User: The target is bacterial 6-carboxy-5,6,7,8-tetrahydropterin synthase: MFELIIDTDFAAAHNLRGYKGQCENLHGHNWKVQVVLKSEKLDNLGMVIDFREAKKLIGDVTKKFDHTYLNDMEHFKAENPTTENISRMIYRELTSAMPSGIKVEKVTTWESDRCGATYFE

The starting binder is a nanobody: QLQLVESGGGLVQAGGSMRLSCAASGFTLKYNSGWHRQAPGKQRELVAKITLYLTIYDDSVKGRFTISRDNTKNTVYLQMNSLKVEDTAVYYCAAVLYDGNSRETYWGQGTQVTVSS

In silico complex, binder last:
């Protein structure tokens, strides 16, 4: 059994609607994202997946958020773009995009160096 | 009642084009939906999938098929160009619905596509 760890980031602004405090006001973060992939199988070159391919798939999702206001995204009109909800949405997008035999084990998103949320199923 | 209804299938000559439609009732196709196909004697296989932000194609159809979604019509489409005899199959619409943490896949009844030489 193998786990692959891929880190990436994006810069985006958000606010939490209905929150009593400063988080209701528009503010930005440099969001860090860690994706853990899991597989039993290696290809003919001894890889689960080429890291360049994995980074491209993950980047195709995260680039939609980069330099944006998350609350204006269709998905986040119905729910606040909390760290938890961002992790869940990235997890579900990547689960749909991964090749057969590769599972997204978990996605962790940090809004700061110290505060993150992990989603897994 | 949750339903997916496919339409647009039929007979077409090799090299031709065809467009499949899948309309949902009882829920929104906004997120994860797509098309699978099953040829006689074969297992059902993914053809194309559209998520919130991505489109994903099987290598055998890449460059020939295009998936799209019209959120105002609650409908997902598969435009099939440069059709080949090996594209002959029953095509099924599929959609993923989340109910809290539960994930369920709904399937249509299928529509036959037959490509003649």

Where does it sit?

Expert: On a largely helical surface. In the binder's CDR2, Thr51 and the backbones of Leu52 and Tyr53 hydrogen-bond to target Glu93, while Leu54 rests on target Asp60 and Val61. Binder Asn32 and Lys49 bond to target Ser96, and CDR3 meets target Arg92. Numbering is sequential along each chain, not an antibody scheme. All structures and binding outcomes here are computed, with no experiment behind them.

User: What effect do the mutations N32H and T51H together have on binding?

Expert: A very unfavourable one, by prediction. Binder Asn32 in CDR1 bonds to target Ser96, and Thr51 to target Glu93. Bulkier histidines may disrupt those bonds, but the variant has no reliable pose, and neither mutation can be singled out.

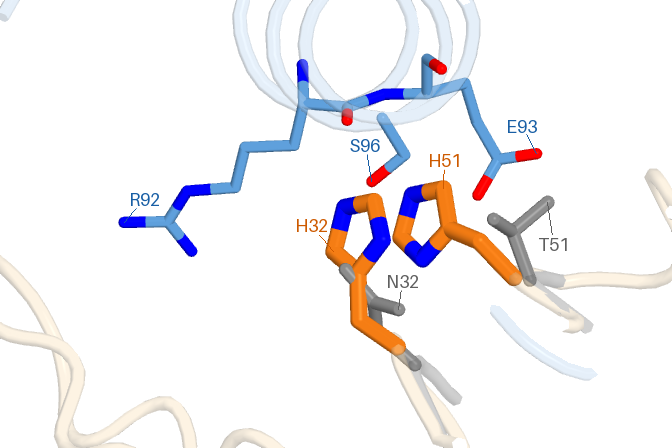
N32H and T51H overlaid on the earlier pose, with old side chains gray, new ones orange, and target Arg92, Glu93 and Ser96 blue. Here and below, any dashes link polar atoms that lie close in one sampled model; the text goes by what most predictions agree on, which may be fewer bonds.

User: Could Y98H give a tighter hold?

Expert: No, the predicted hold is looser. Binder Tyr98 in CDR3 lies against target Arg92. A smaller ring may partner arginine less well, though its placement is uncertain.

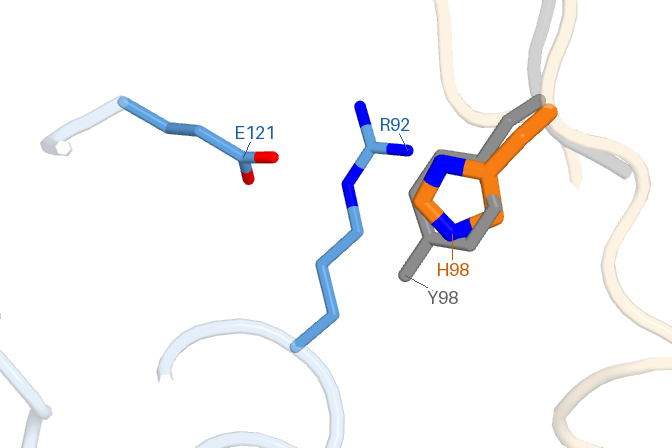
Y98H overlaid on the earlier pose, with target Arg92 and Glu121.

User: Is L54H tolerated without loss of affinity?

Expert: No, predicted affinity falls sharply. Binder Leu54 touches target Asp60 and Val61, and a polar ring may fit there poorly. No dependable pose emerges.

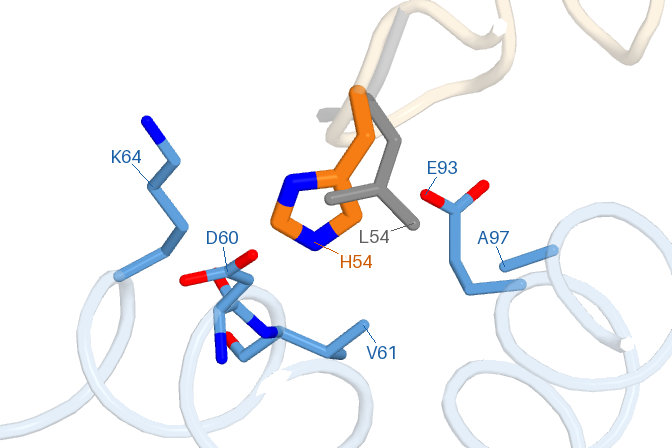
L54H overlaid on the earlier pose, with target Asp60 and Val61.

User: Is L54R with G100N bad news for binding?

Expert: Yes, very bad news in the prediction, with no settled pose. Arginine puts a charge where binder Leu54 meets target Asp60 and Val61, and asparagine might strain the turn where binder Gly100's backbone bonds to target Arg92. Either could be responsible.

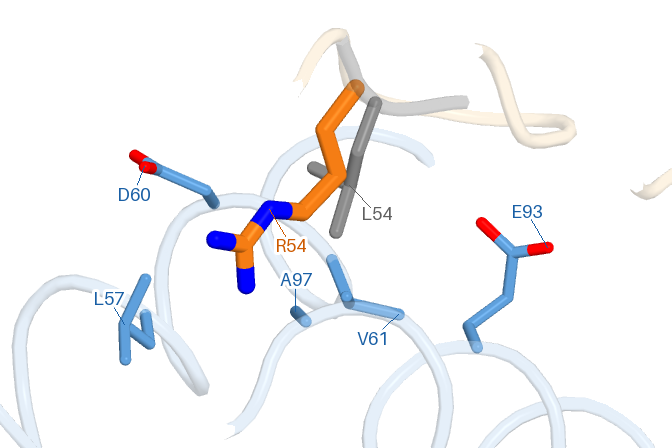
L54R overlaid on the earlier pose, with target Leu57, Asp60 and Val61.

User: How does Y53L affect binding?

Expert: Favourably: predicted binding improves, and this variant becomes the current lead. Leucine keeps the tyrosine's contacts with target Lys64, Phe65, Met89 and Glu93, including the backbone bond, but loses Met73. Binder Leu52 also gains target Met89. A compact nonpolar side chain may settle better into this partly hydrophobic patch.

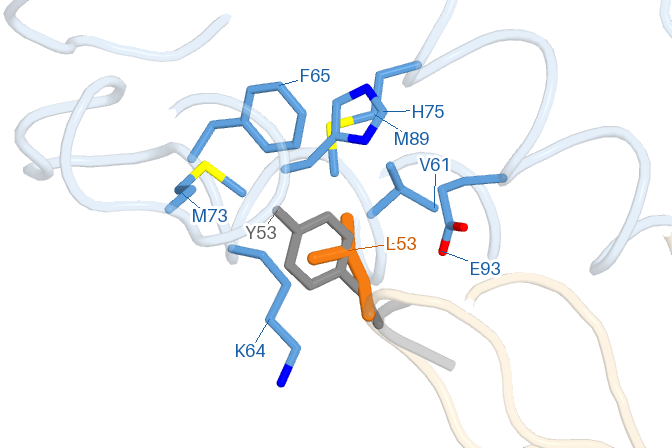
Y53L with target Lys64, Phe65, Met73, Met89 and Glu93.

User: Could T51Y tighten the current lead's hold?

Expert: No, the modelled hold is far looser, and the pose is unresolved. Tyrosine has a hydroxyl, but probably carries it too far out to replace binder Thr51's bond to target Glu93.

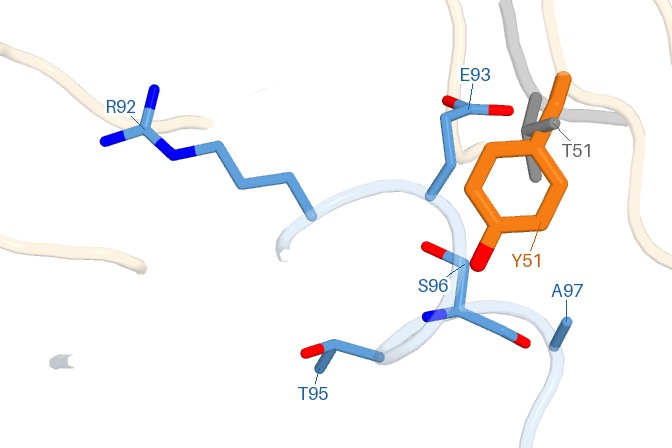
T51Y overlaid on the earlier pose, with target Glu93, Ser96 and Ala97.

User: Is L54Y tolerated?

Expert: No, much of the predicted affinity is lost. In the current lead, Leu54 rests on target Asp60. A large ring may not fit against that helix, though there is no trustworthy pose to check.

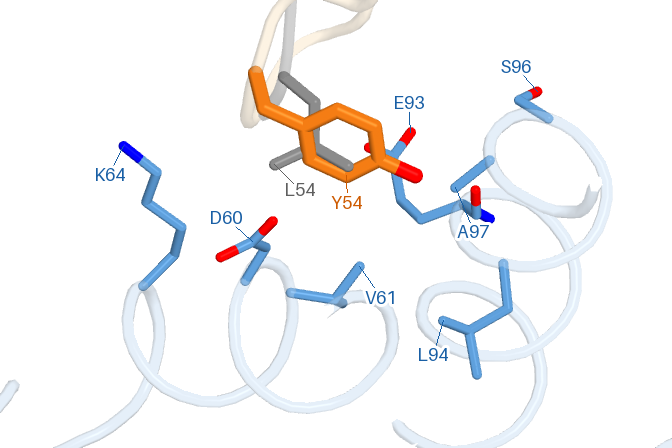
L54Y overlaid on the earlier pose, with target Asp60, Val61 and Lys64.

User: Is T51I bad news?

Expert: Yes, computed binding is far worse, with no clear pose. Isoleucine branches like binder Thr51 but cannot hydrogen-bond to target Glu93 through its side chain, which suggests the hydroxyl matters.

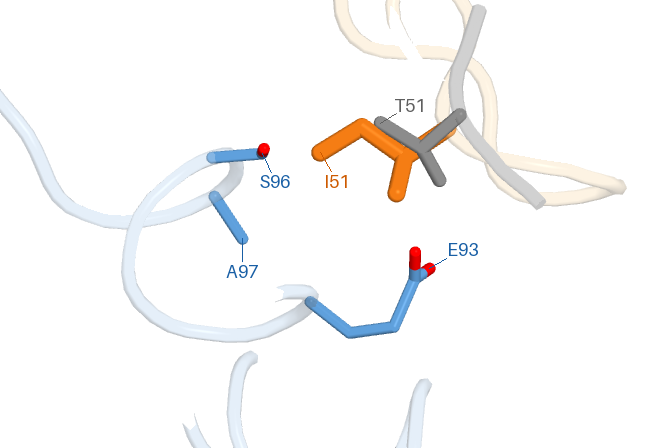
T51I overlaid on the earlier pose, with target Glu93, Ser96 and Ala97.

User: Characterise the effect of L52V with L54Y.

Expert: Predicted binding suffers greatly. Binder Leu52 lies against target His75 and Met89, and Leu54 against target Asp60; their replacements cannot be placed reliably. Since L54Y alone is already damaging, this says little about valine.

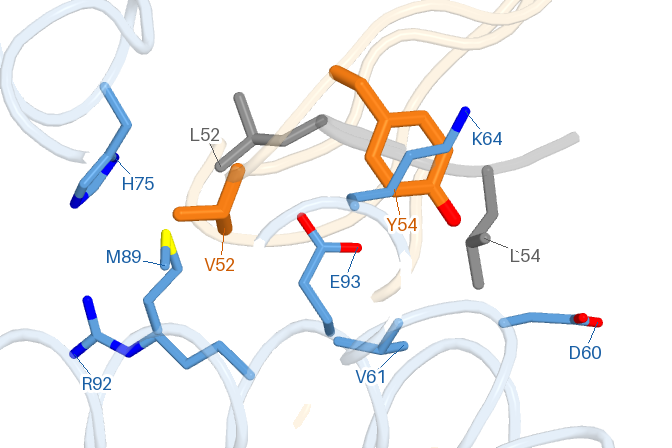
L52V and L54Y with target Asp60, His75, Met89 and Glu93.

User: Could N101A give a tighter hold?

Expert: Yes, a tighter hold is predicted, and N101A joins Y53L in the current lead. Binder Asn101 in CDR3 hydrogen-bonds to target Tyr119, whereas alanine only grazes target Arg92, Tyr119 and Glu121. These contacts do not explain the gain.

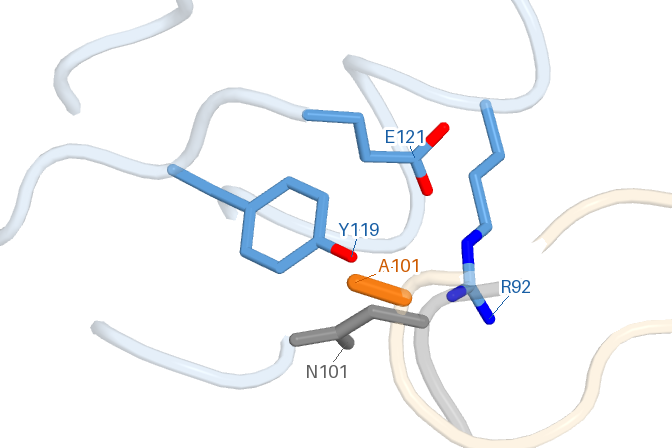
N101A with target Arg92, Tyr119 and Glu121.

User: Are K49H and L53F tolerated together?

Expert: No, expected affinity drops steeply. Binder His49 keeps the lysine's bond to the backbone of target Ser96, and Phe53 keeps the leucine's contacts while adding target Val61. The contacts leave the loss unexplained; the missing charge or the larger ring could contribute.

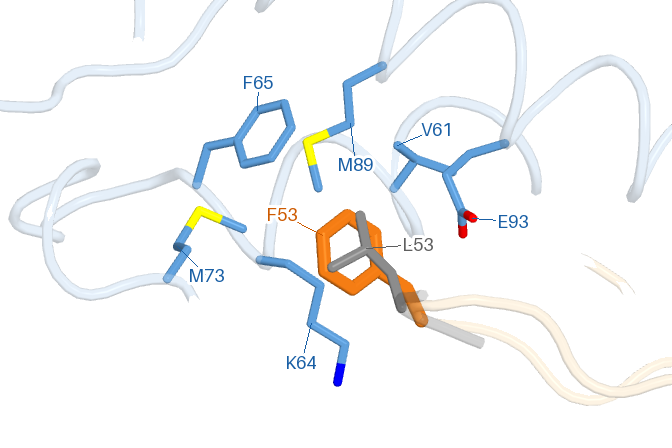
L53F with target Val61, Phe65, Met73 and Met89.

User: Is L54D bad for binding?

Expert: Yes, it is predicted to be very bad. Replacing binder Leu54 with aspartate would set a negative charge beside target Asp60. Repulsion is plausible, although the pose is uncertain.

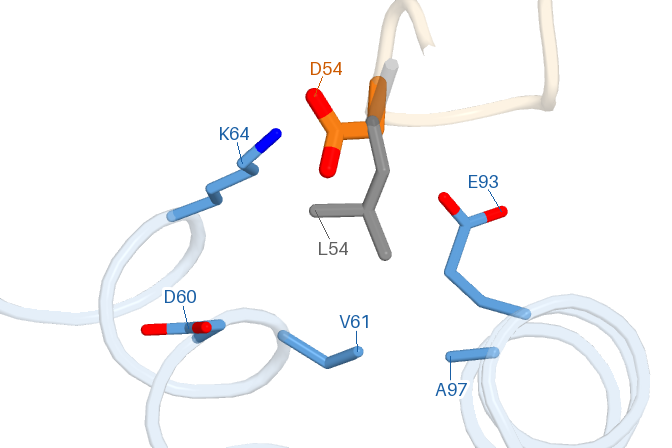
L54D with target Asp60, Val61 and Lys64.

User: What effect do N32E and A101V have together?

Expert: A favourable one: modelled binding improves, and both enter the current lead. Binder Glu32 keeps the hydrogen bond to target Ser96 and now also presses against it. Binder Val101 turns a glancing touch on target Glu121 into fuller contact. Elsewhere, binder Leu52, Leu53 and Arg103 pick up target Glu93, Met73 and Thr95, respectively. The fit seems snugger overall, but neither mutation can take sole credit.

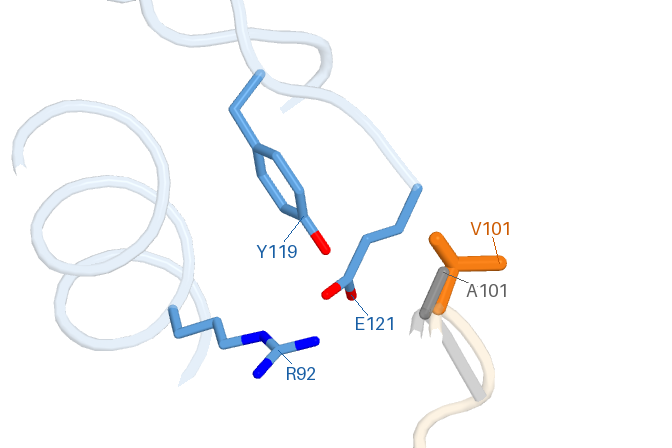
A101V with target Arg92, Tyr119 and Glu121.

User: Could L54Y give a tighter hold in this background?

Expert: No, the predicted hold is much looser. Where binder Leu54 rests on target Asp60, tyrosine bonds to that residue's backbone and touches target Lys64. The pose shifts, however: binder Glu32 and Lys49 lose their bonds to target Ser96, and Leu52 loses its packing against target Glu93. Binder Lys30 and Tyr31 move against target Arg92, the lysine bringing like charges together. The local gain appears to cost more elsewhere.

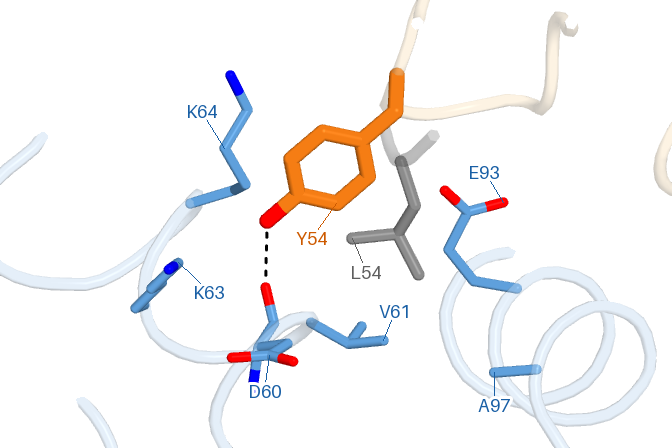
L54Y with target Asp60, Val61, Lys63 and Lys64.

User: Is L53F with G100A tolerated?

Expert: No, computed affinity declines. Binder Phe53 adds target Val61 to the leucine's contacts, Ala100 keeps the backbone bond to target Arg92, and binder Tyr31 gains a bond to that arginine. The contacts do not account for the decline, and neither mutation is isolated.

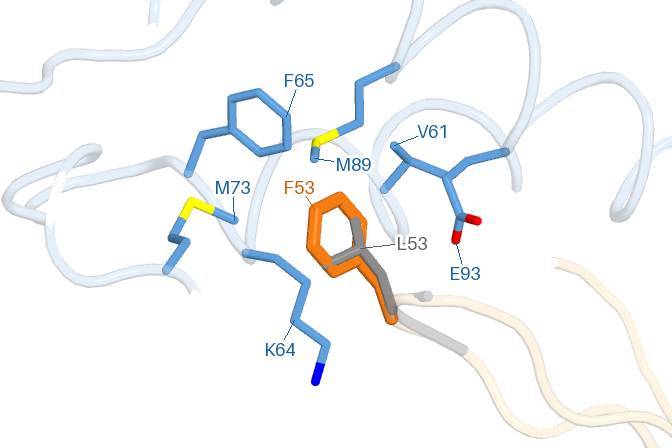
L53F with target Val61, Lys64, Phe65 and Glu93.

User: Is T51V with Y98D bad news?

Expert: Yes, predicted binding is far weaker, with no convincing pose. Valine lacks the hydroxyl that binder Thr51 offers target Glu93, and aspartate removes the binder ring lying against target Arg92 and Glu121. Both losses could matter.

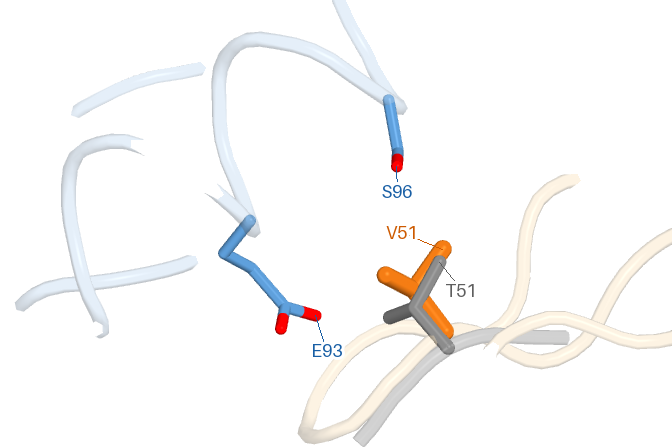
T51V with target Glu93 and Ser96.

User: Characterise the effect of L53R with V101Y.

Expert: Strongly unfavourable, by prediction. Arginine would bring charge to binder Leu53's place among target Phe65, Met73 and Met89, near Lys64. Tyrosine adds bulk where binder Val101 meets target Glu121. With two mutations and no reliable pose, the cause stays open.

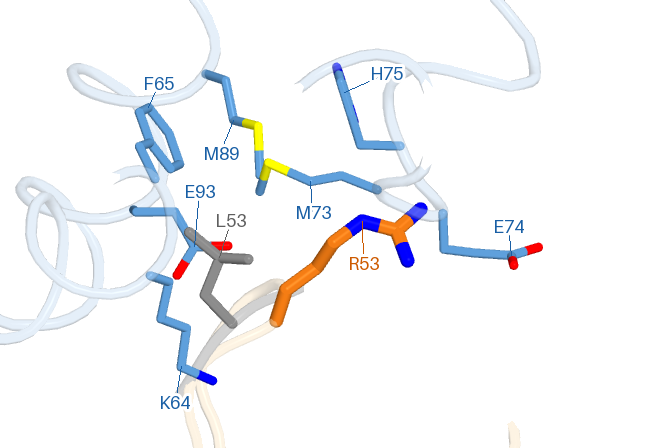
L53R with target Lys64, Phe65, Met73 and Met89.

User: Which variant ranks highest overall?

Expert: The one carrying N32E, Y53L and valine in place of Asn101. Its predicted binding is far better than the starting design's, and its interface is modelled with confidence.

Its sequence is: QLQLVESGGGLVQAGGSMRLSCAASGFTLKYESGWHRQAPGKQRELVAKITLLLTIYDDSVKGRFTISRDNTKNTVYLQMNSLKVEDTAVYYCAAVLYDGVSRETYWGQGTQVTVSS

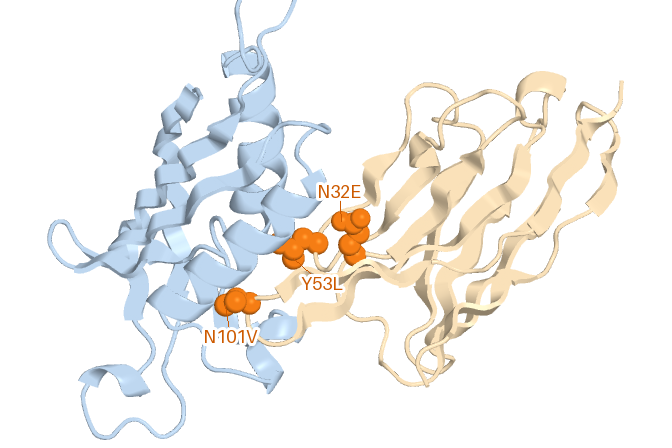
The final complex, with the target pale blue, the binder pale orange, and side chains that differ from the start as orange spheres.

User: What does this target want from a binder?

Expert: The predictions favor a CDR2 anchored on target Glu93 by a small hydroxyl side chain at binder position 51 and by the backbones of 52 and 53. Around that anchor they favor leucines: binder Leu52 against target His75 and Met89, Leu53 in the target's Phe65, Met73 and Met89 patch, and Leu54 against target Asp60. Binder Glu32 and Lys49 supply hydrogen bonds to target Ser96, while Ile56 covers target Ala97.

In CDR3, they favor Tyr98 against target Arg92 and Glu121, Gly100's backbone bond to that arginine, and a small nonpolar residue at 101. The evidence for binder Glu32 and Val101 applies only to the pair.

They disfavor enlarging binder Thr51 or removing its hydroxyl, putting rings or charges at 54, and replacing Tyr98 with a smaller polar residue. At binder position 53, tyrosine trails leucine, while phenylalanine and arginine are suspect but appear only alongside other mutations. An added contact does not by itself mean better predicted binding, especially when the pose shifts and the bonds to target Ser96 are lost.